# Shaping an antibody against an Ereboglobus carrier domain

The target is a carrier domain-containing protein from Ereboglobus, possibly just one domain of it.

Target sequence: MSPQQPDTNPSEKLSRYEPEVREAYARYCETGDVDAVQIVIIAMVREHLPKPSDAPITDEQKLVEDLGYDSLAVAEVVFAIEDTFGLRIETSEIMQISTVGSLKEFIAKKLGPKNE

The site spans a helical face from L72 to F85, the loop from G86 to E90, and neighboring residues including T91 and K110. The binder is an antibody Fv, numbered sequentially along each chain. Its residues are marked heavy or light, and unmarked residues belong to the target.

Starting design: VH: EVQLQESGPSLVKPSQTLSLTCSVTGDSIFAHQPSWIRKFPGNKLEYMGYIQGNGDKTYHPSLKSRISITRDTSKNQHYLQLSSVTTEDTATYYCANATMKYWGEGTLVTVSA VL: DIVLTQSPATLSVTPGDSVSLSCRASQSVLLFLHWYQQKSHESPRLLIKYTFFKQSGIPSRFSGSGSGTDFTLSINSVETEDFGMYFCQQDFEGTETFGGGTKLEIK

Here is the predicted structure of the unmutated complex.
Amino acid sequence: MSPQQPDTNPSEKLSRYEPEVREAYARYCETGDVDAVQIVIIAMVREHLPKPSDAPITDEQKLVEDLGYDSLAVAEVVFAIEDTFGLRIETSEIMQISTVGSLKEFIAKKLGPKNE
Amino acid sequence: EVQLQESGPSLVKPSQTLSLTCSVTGDSIFAHQPSWIRKFPGNKLEYMGYIQGNGDKTYHPSLKSRISITRDTSKNQHYLQLSSVTTEDTATYYCANATMKYWGEGTLVTVSA
Amino acid sequence: DIVLTQSPATLSVTPGDSVSLSCRASQSVLLFLHWYQQKSHESPRLLIKYTFFKQSGIPSRFSGSGSGTDFTLSINSVETEDFGMYFCQQDFEGTETFGGGTKLEIK
């Protein structure tokens, strides 16, 4: 039996996260509430910290310099975000994101209510 | 379970516009970010373009003058139009979500006089 | 444009063999290199994104390695269900491109 479990069900993808995070993701899925995405993004940044920490994560912190992300950790969190939201993140866009705040703004812009 | 299915004509004449529909069932959040890919004879794959959730579009530069990808979120469908086709556009056409995790079955389109 | 060159074009093996499939990029793509499998009469299946990260449900015998211009998809102990085409794809800059594929076939 493979120990790897499928991560194709939205509720299963976030099963290890706090209820607030799961509720925020559900709110986004049901209503398109892009502001709820911010809660999920912060949780994902925390989950993918190279050195786990319960310290608060602030918008001013830089992923590399302050949170210790290396290129592999960046790729991993990008992969997780893309998989969770079905969002494609281009390399040029990744290169423009340096802080937690800029990441949150970028994702919200990509998911914004722009029909067409 | 997310499922994608291509539909449209299998034979198109040169200079015409190729029009295909992708119908998506399952989680609607993945239905709003479509992409299109084609596979030529000889097993060569080409990424054609995609739409982000916010409606922003990105197309392969070589196709930019001839391609249009659009969506109708109320029907969970998205569409490919490729104008001024030639026999070199003969390929199997796939729809997929933006990250190419979910793919349709593919539909062979032959461009022939 | 970034050209991805896959080698060998065809790899003939017996089930149980371990194999490595090569993908070389004409310029660095950092880690933005992805692998797909396509069996006969099936759609492409995403195996690995960003060089290393397997999709859910991909068997442990598959792994990816490399960086920059040289990338490898490894299959330890090939099973009969693994035969088919394997493609690499990059989305580092500009237009996304695919390699020409490697056909994995039974000897």
């Amino acid at each position: 039996m493979s120990p790897q479990q499928p991560d194709t069900n939205p509720s299963e993808k976030l099963s290890r996260y706090e209820p607030e995070v799961r509720e925020a993701y559900a709110r986004y899925c049901e209503t398109g509430d892009v502001d709820a995405v911010q809660i999920v993004i912060i949780a994902m940044v925390r989950e993918h910290l190279p050195k786990p920490s319960d310290a608060p994560i602030t918008d001013e912190q830089k992923l590399v310099e302050d949170l210790g992300y290396d290129s592999l950790a960046v790729a991993e969190v990008v992969f997780a975000i893309e998989d969770t939201f079905g969002l494609r993140i281009e390399t040029s866009e990744i290169m423009q994101i340096s802080t937690v705040g800029s990441l949150k703004e970028f994702i919200a812009k990509k998911l914004g209510p722009k029909n067409e | 379970e997310v499922q994608l299915q291509e539909s449209g004509p299998s034979l198109v004449k040169p200079s015409q516009t190729l029009s295909l529909t992708c119908s998506v069932t399952g989680d609607s959040i993945f239905a709003h970010q479509p992409s299109w890919i084609r596979k030529f004879p000889g097993n060569k794959l080409e990424y054609m373009g995609y739409i982000q959730g916010n409606g922003d579009k990105t197309y392969h530069p070589s196709l930019k003058s001839r391609i249009s990808i659009t969506r109708d979120t109320s029907k969970n469908q998205h569409y490919l139009q490729l104008s001024s086709v030639t026999t070199e556009d003969t390929a199997t056409y796939y729809c997929a979500n933006a990250t190419m995790k979910y793919w349709g079955e593919g539909t062979l389109v032959t461009v022939s006089a | 444009d970034i050209v991805l060159t896959q080698s060998p074009a065809t790899l003939s093996v017996t089930p149980g063999d371990s194999v490595s499939l090569s993908c070389r990029a004409s310029q660095s793509v950092l880690l933005f290199l992805h692998w797909y499998q396509q069996k006969s009469h099936e759609s492409p299946r995403l195996l690995i994104k960003y060089t290393f990260f397997k999709q859910s449900g991909i068997p442990s015998r598959f792994s990816g390695s490399g960086s920059g211009t040289d990338f490898t998809l490894s299959i330890n102990s090939v099973e009969t269900e693994d035969f088919g085409m394997y493609f690499c794809q990059q989305d580092f800059e500009g237009t996304e491109t695919f390699g020409g594929g490697t056909k994995l076939e039974i000897k």

Every structure and binding effect described here is computed, not measured. Each variant is built on and compared with the reference, the best design so far.

## Heavy G55Y/A98G

What comes of enlarging one side chain and removing another? The pair is computed to be unfavorable. Heavy Y55 only grazes K114, N115 and E116, while heavy position 98 stays marginal to G86 and R88. Contacts are gained elsewhere, so they leave the result unexplained.

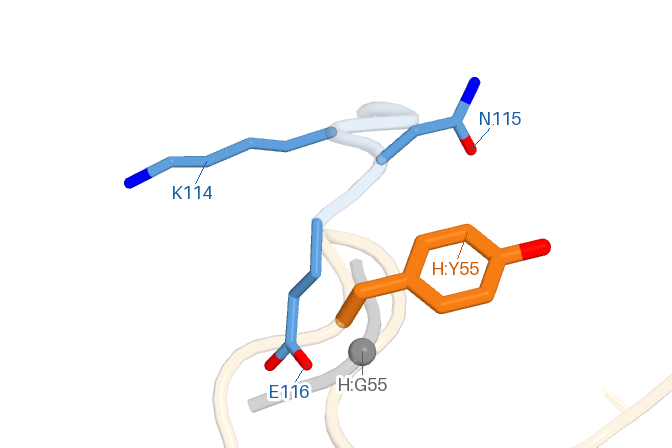
Heavy G55Y is shown near target K114, N115 and E116, with old side chains gray, new ones orange and target residues blue. These views use one predicted model apiece and draw its polar contacts as dashes; the text follows the consensus of the predictions, so the two can differ.

## Heavy N54E/D56Q/A98E and light F92N

How do four polar replacements fare? They are predicted to impair binding severely, and no reliable complex emerges. In the reference, heavy N54 and light F92 form backbone hydrogen bonds to K110 and T91, respectively. No single change can be blamed.

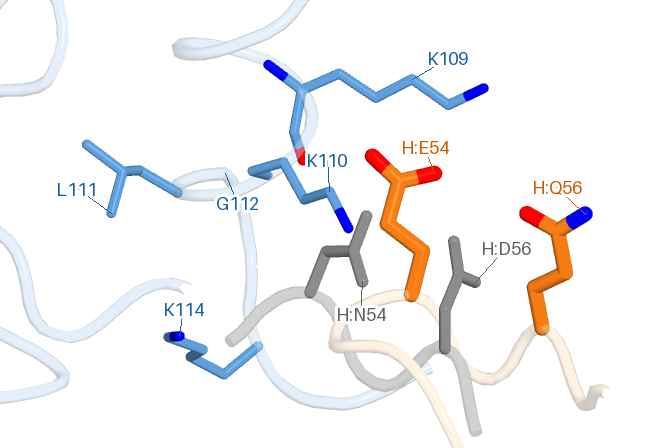
Heavy N54E/D56Q is shown with target K109, K110, L111 and K114.

## Heavy Q52Y and light Y50H

What if one chain gains a tyrosine and the other loses one? The prediction is strongly deleterious, with the binder's placement uncertain. Heavy Q52 only skims K110, but light Y50 lies against A75, V78 and F79 and hydrogen-bonds to E82. The shorter histidine may not span that surface.

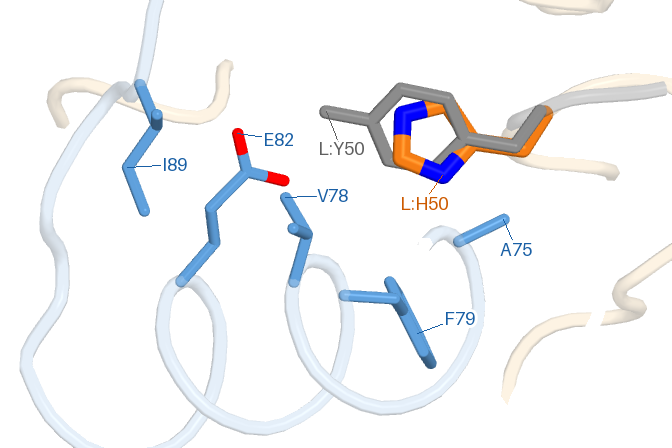
Light Y50H is shown with target A75, V78, F79 and E82.

## Heavy Q33E/Q52K/N54D/T99N

What does redistributing charge do here? This variant is predicted to improve binding and becomes the reference. In a shifted pose, two once marginal positions engage. Heavy E33 forms a salt bridge with K110 and a hydrogen bond to the R88 backbone, while heavy K52 pairs with E90 and E93.

Heavy D54 trades the K110 backbone bond for contact with K109, and heavy N99 bonds to the backbone of E82, which threonine only rested against. Complementary charge is a plausible explanation, though the four changes share the credit.

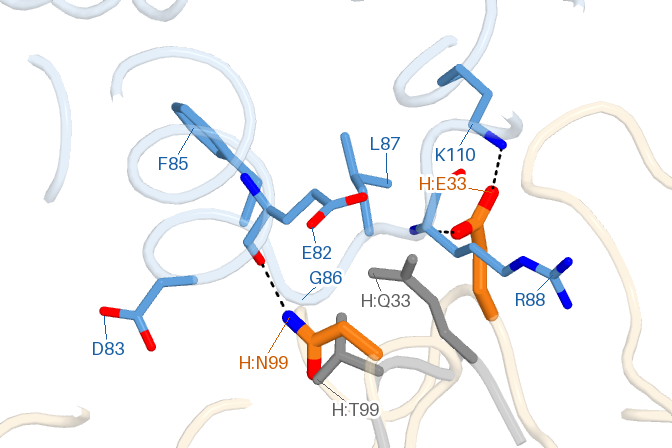
Heavy Q33E/T99N is shown with target E82, L87, R88 and K110.

## Heavy Y102M and light Y50H

How does the histidine behave with a different partner? The combination is computed to be highly unfavorable. Heavy position 102 makes no lasting contact either way. Light H50 keeps F79 but loses V78 and E82, and light F32 leaves T91 and I94, suggesting a loosened light-chain grip.

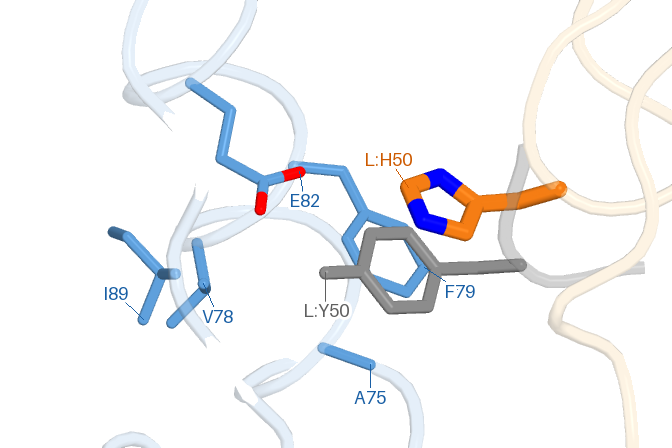
Light Y50H is shown beside target V78, F79 and E82.

## Heavy S28E/K52W/N97M/N99E

What follows from adding two acids and two bulky hydrophobic residues? Binding is predicted to suffer greatly, and the complex cannot be modelled reliably. Tryptophan cannot replace heavy K52's salt bridges, and glutamate at heavy 99 would bring negative charge toward E82. Either could contribute.

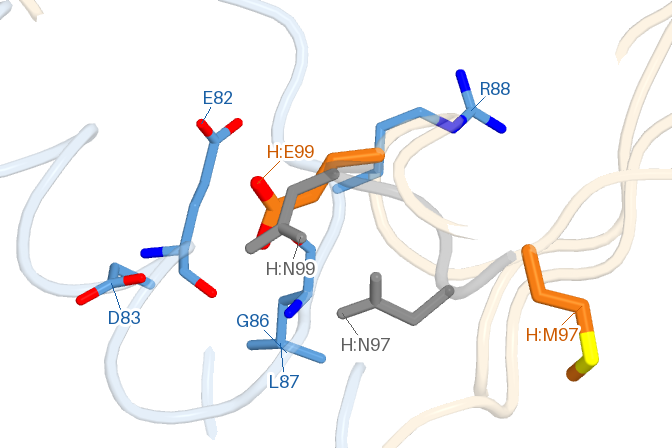
Heavy N97M/N99E is shown with target E82, D83, G86 and L87.

## Heavy D27G/F30S and light Y50M/E96D

What happens when four side chains shrink? The set is predicted to be severely deleterious, leaving no trustworthy placement. It removes the rings of heavy F30, against G86, and light Y50, against the helix. It also shortens light E96, the partner of R88. Their separate effects are unknown.

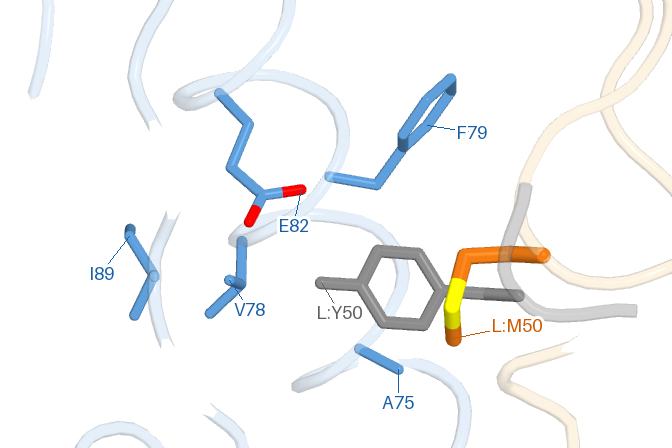
Light Y50M is shown with target A75, V78, F79 and E82.

## Heavy I29M/G55Y/N99Y and light G94P

And when four side chains grow? The computed effect is unfavorable. Heavy Y99 reaches E82, D83 and G86, but heavy M29 keeps only Y28 from a patch that also included Y25, C29 and F85. Heavy Y55 and light P94 find no stable partner. The pose moves and heavy E33 loses its bonds to R88 and K110, which may outweigh the gains.

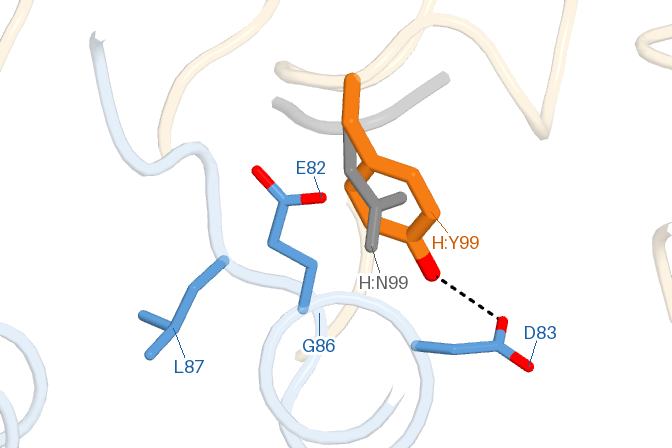
Heavy N99Y is shown with target E82, D83, G86 and L87.

## Heavy F30L/G55P

How are a leucine and a proline received? Together they are predicted to impair binding markedly. Heavy L30 merely brushes G86, and heavy P55 has no persistent contact. The binder shifts, separating heavy K52 from E90. A flat ring may suit the exposed backbone at G86 better, though proline could also distort its own loop.

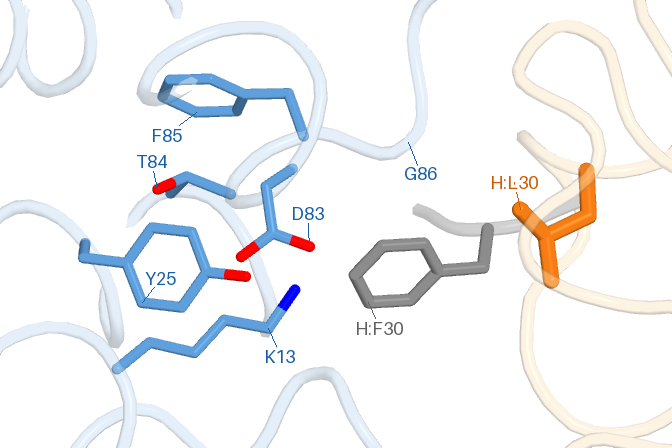
Heavy F30L is shown with target T84, F85 and G86.

## Heavy K101R and light F32Y

What do two conservative changes accomplish? They are predicted to be beneficial, giving a new reference. Heavy R101 retains the D83 salt bridge without lysine's close approach to K13, perhaps easing repulsion. Light Y32 keeps T91 but gives up I94, while heavy N99 gains a bond to the L87 backbone. Neither change is tested alone.

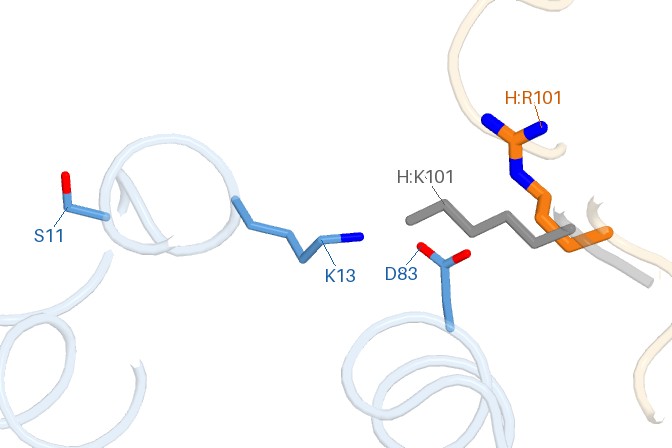
Heavy K101R is shown with target S11, K13 and D83.

## Heavy G53L/N99S

What is the effect of a larger residue at heavy 53 and a smaller one at heavy 99? Predicted binding is impaired. Heavy L53 settles against K110, but heavy S99 exchanges backbone bonds with E82 and L87 for contact with R88. As the pose shifts, heavy H32 also loses K110 and L111. Asparagine's amide may fit this stretch of backbone particularly well.

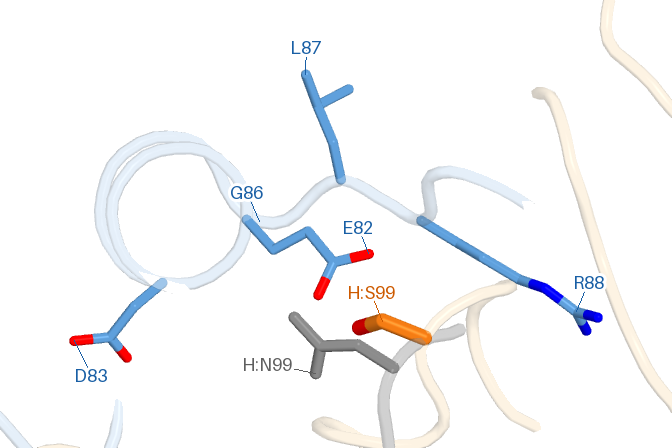
Heavy N99S is shown with target E82, L87 and R88.

## Heavy E33R and light Q55A

Where does a charge reversal lead, paired with an alanine? The result is computed to be very unfavorable. Heavy R33 still meets L87 but loses the K110 salt bridge and R88 backbone bond, and the binder shifts. Light position 55 is peripheral before and after, so a positive charge between R88 and K110 is the likelier cause.

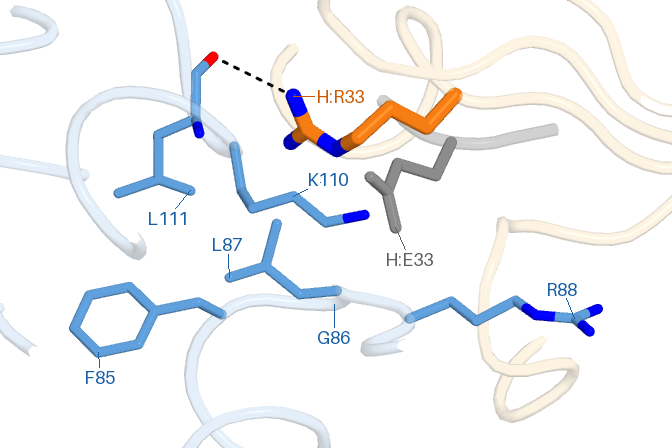
Heavy E33R is shown with target L87, R88 and K110.

## Light L31G/Y32I

How does trimming this light-chain loop play out? A large deleterious effect is predicted. Light G31 loses leucine's contact with A75. Light I32 still meets T91, but light D91 gives up its backbone bond to that residue and pairs with R88. Reduced packing and a more flexible loop may be responsible.

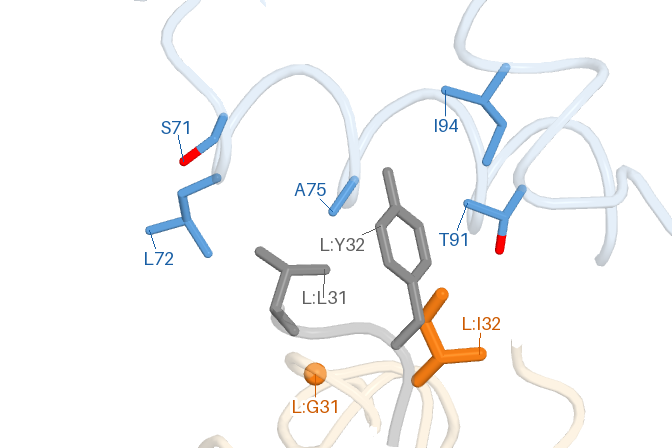
Light L31G/Y32I is shown with target L72, A75, T91 and I94.

## Heavy Y50L and light F92R

What about exchanging an aromatic residue on each chain? This is predicted to impair binding. Heavy Y50 lies against R88 and hydrogen-bonds to E90, whereas leucine only skims R88. Light R92 largely loses phenylalanine's packing with T91 and M95. New contacts in the shifted pose apparently do not compensate.

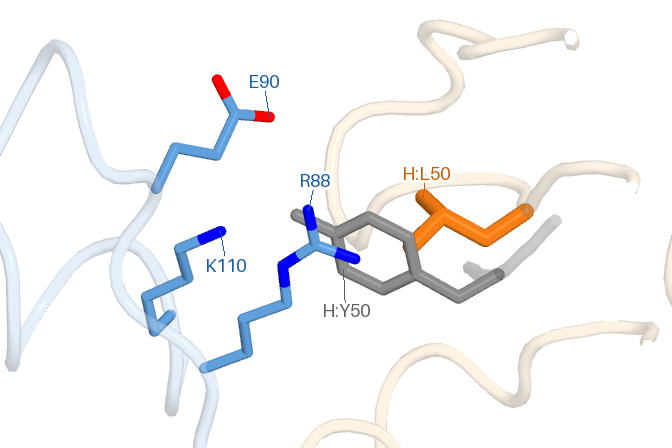
Heavy Y50L is shown with target R88, E90 and K110.

## Heavy D27M/N99D and light Y50H/Q55Y

How does a mixed set along the target's helices fare? It is computed to be strongly unfavorable. Light Y55 gains packing with F79 and D83, and light H50 keeps the E82 bond but loses A75 and V78. Heavy M27 has no lasting contact. Heavy D99 loses both backbone bonds, consistent with aspartate lacking asparagine's side-chain donor.

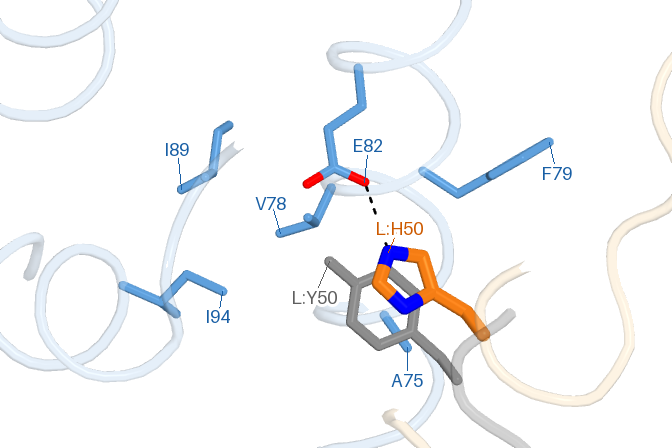
Light Y50H is shown with target A75, V78, F79 and E82.

## Heavy G55L and light D91T

What results from adding a leucine and removing an acid? The prediction is favorable, and this variant becomes the reference. Heavy L55 rests against N115 and E116, where glycine had no stable contact. Light T91 preserves the backbone bond to target T91.

The pose adjusts: heavy S35 and heavy Y47 gain contacts with R88, while heavy E33 loses its bond to that residue's backbone. The wider footprint may help, but the two changes are not separated.

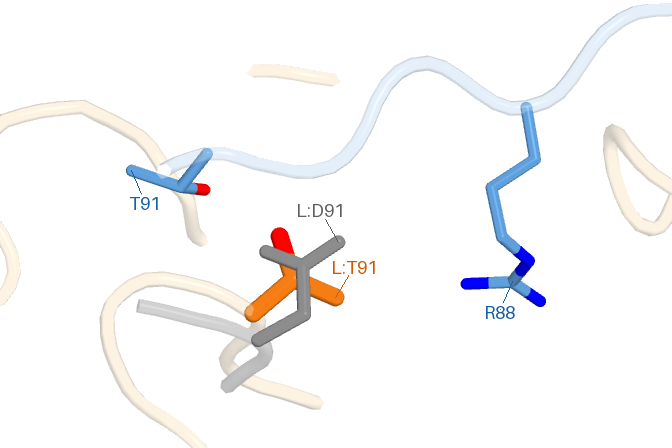
Light D91T is shown with target R88 and T91.

## Light F52S/E96D

What does shortening two light-chain contacts do? It is predicted to be deleterious. Light S52 hardly reaches L72, which phenylalanine covered. Light D96 keeps the R88 salt bridge, but heavy S35 and heavy Y47 lose contacts there. Both the missing ring and the altered geometry around R88 could matter.

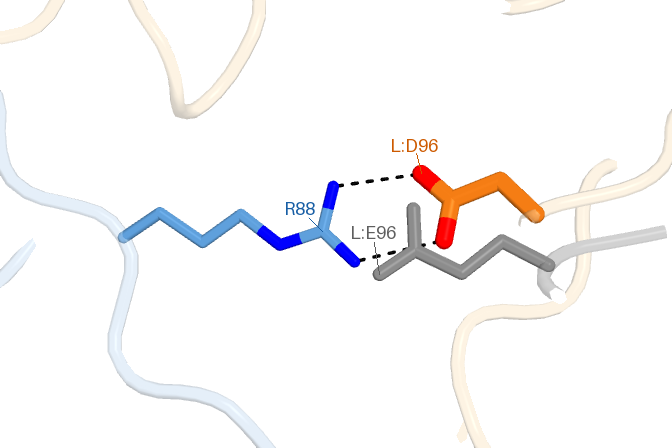
Light E96D is shown with target R88.

## Heavy Y102I and light Y32F/F52L/K54I

How do four hydrophobic replacements compare? They are computed to be unfavorable. Light F32 preserves tyrosine's contacts with T91, I94 and M95, while heavy I102 and light I54 remain peripheral. Light L52 only grazes L72, again suggesting that a ring fits better, though heavy-chain packing at G86, R88 and E82 is also lost.

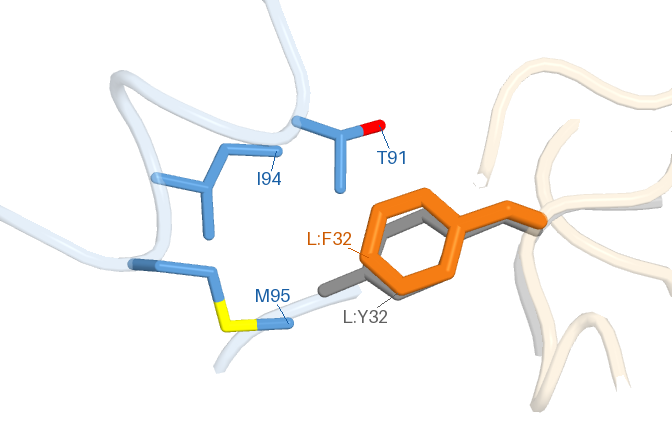
Light Y32F is shown with target T91, I94 and M95.

## What this target wants

The best design carries heavy Q33E/Q52K/N54D/G55L/T99N/K101R and light F32Y/D91T. It is predicted to bind far better than the start, with a confidently modelled interface.

Final design: VH: EVQLQESGPSLVKPSQTLSLTCSVTGDSIFAHEPSWIRKFPGNKLEYMGYIKGDLDKTYHPSLKSRISITRDTSKNQHYLQLSSVTTEDTATYYCANANMRYWGEGTLVTVSA VL: DIVLTQSPATLSVTPGDSVSLSCRASQSVLLYLHWYQQKSHESPRLLIKYTFFKQSGIPSRFSGSGSGTDFTLSINSVETEDFGMYFCQQTFEGTETFGGGTKLEIK

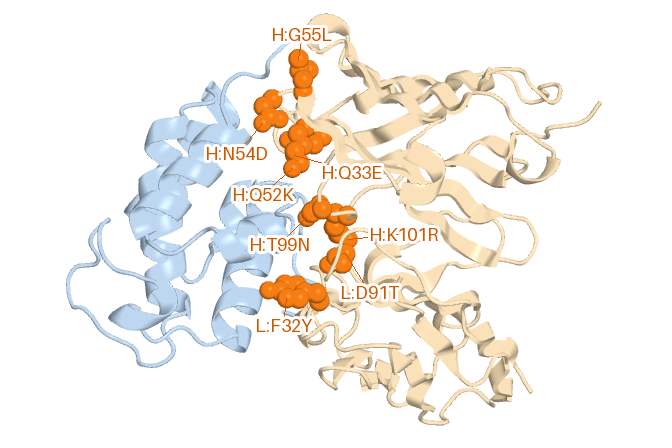
The final complex is shown with the target pale blue, the binder pale orange and side chains that differ from the start as orange spheres.

Because changes always come in groups, lessons about single positions remain inferences. The predictions favor aromatic cover for the helical face: light Y50 across A75, V78 and F79 with its bond to E82, light F52 against L72, and light F53 against F79. Rings also suit heavy F30 at G86, heavy Y47 and Y50 at R88, and light position 32 at T91, I94 and M95.

Around these, they favor matched charges: heavy E33 with K110, heavy K52 with E90 and E93, light E96 with R88, and light K49 with E82. Heavy N99 supplies an amide for the E82 backbone, and heavy L55 extends packing to the target's tail.

The predictions argue against replacing light Y50, shrinking the rings at heavy 30, heavy 50 or light 52, putting a positive charge at heavy 33, or exchanging heavy N99 for an acid, serine or tyrosine.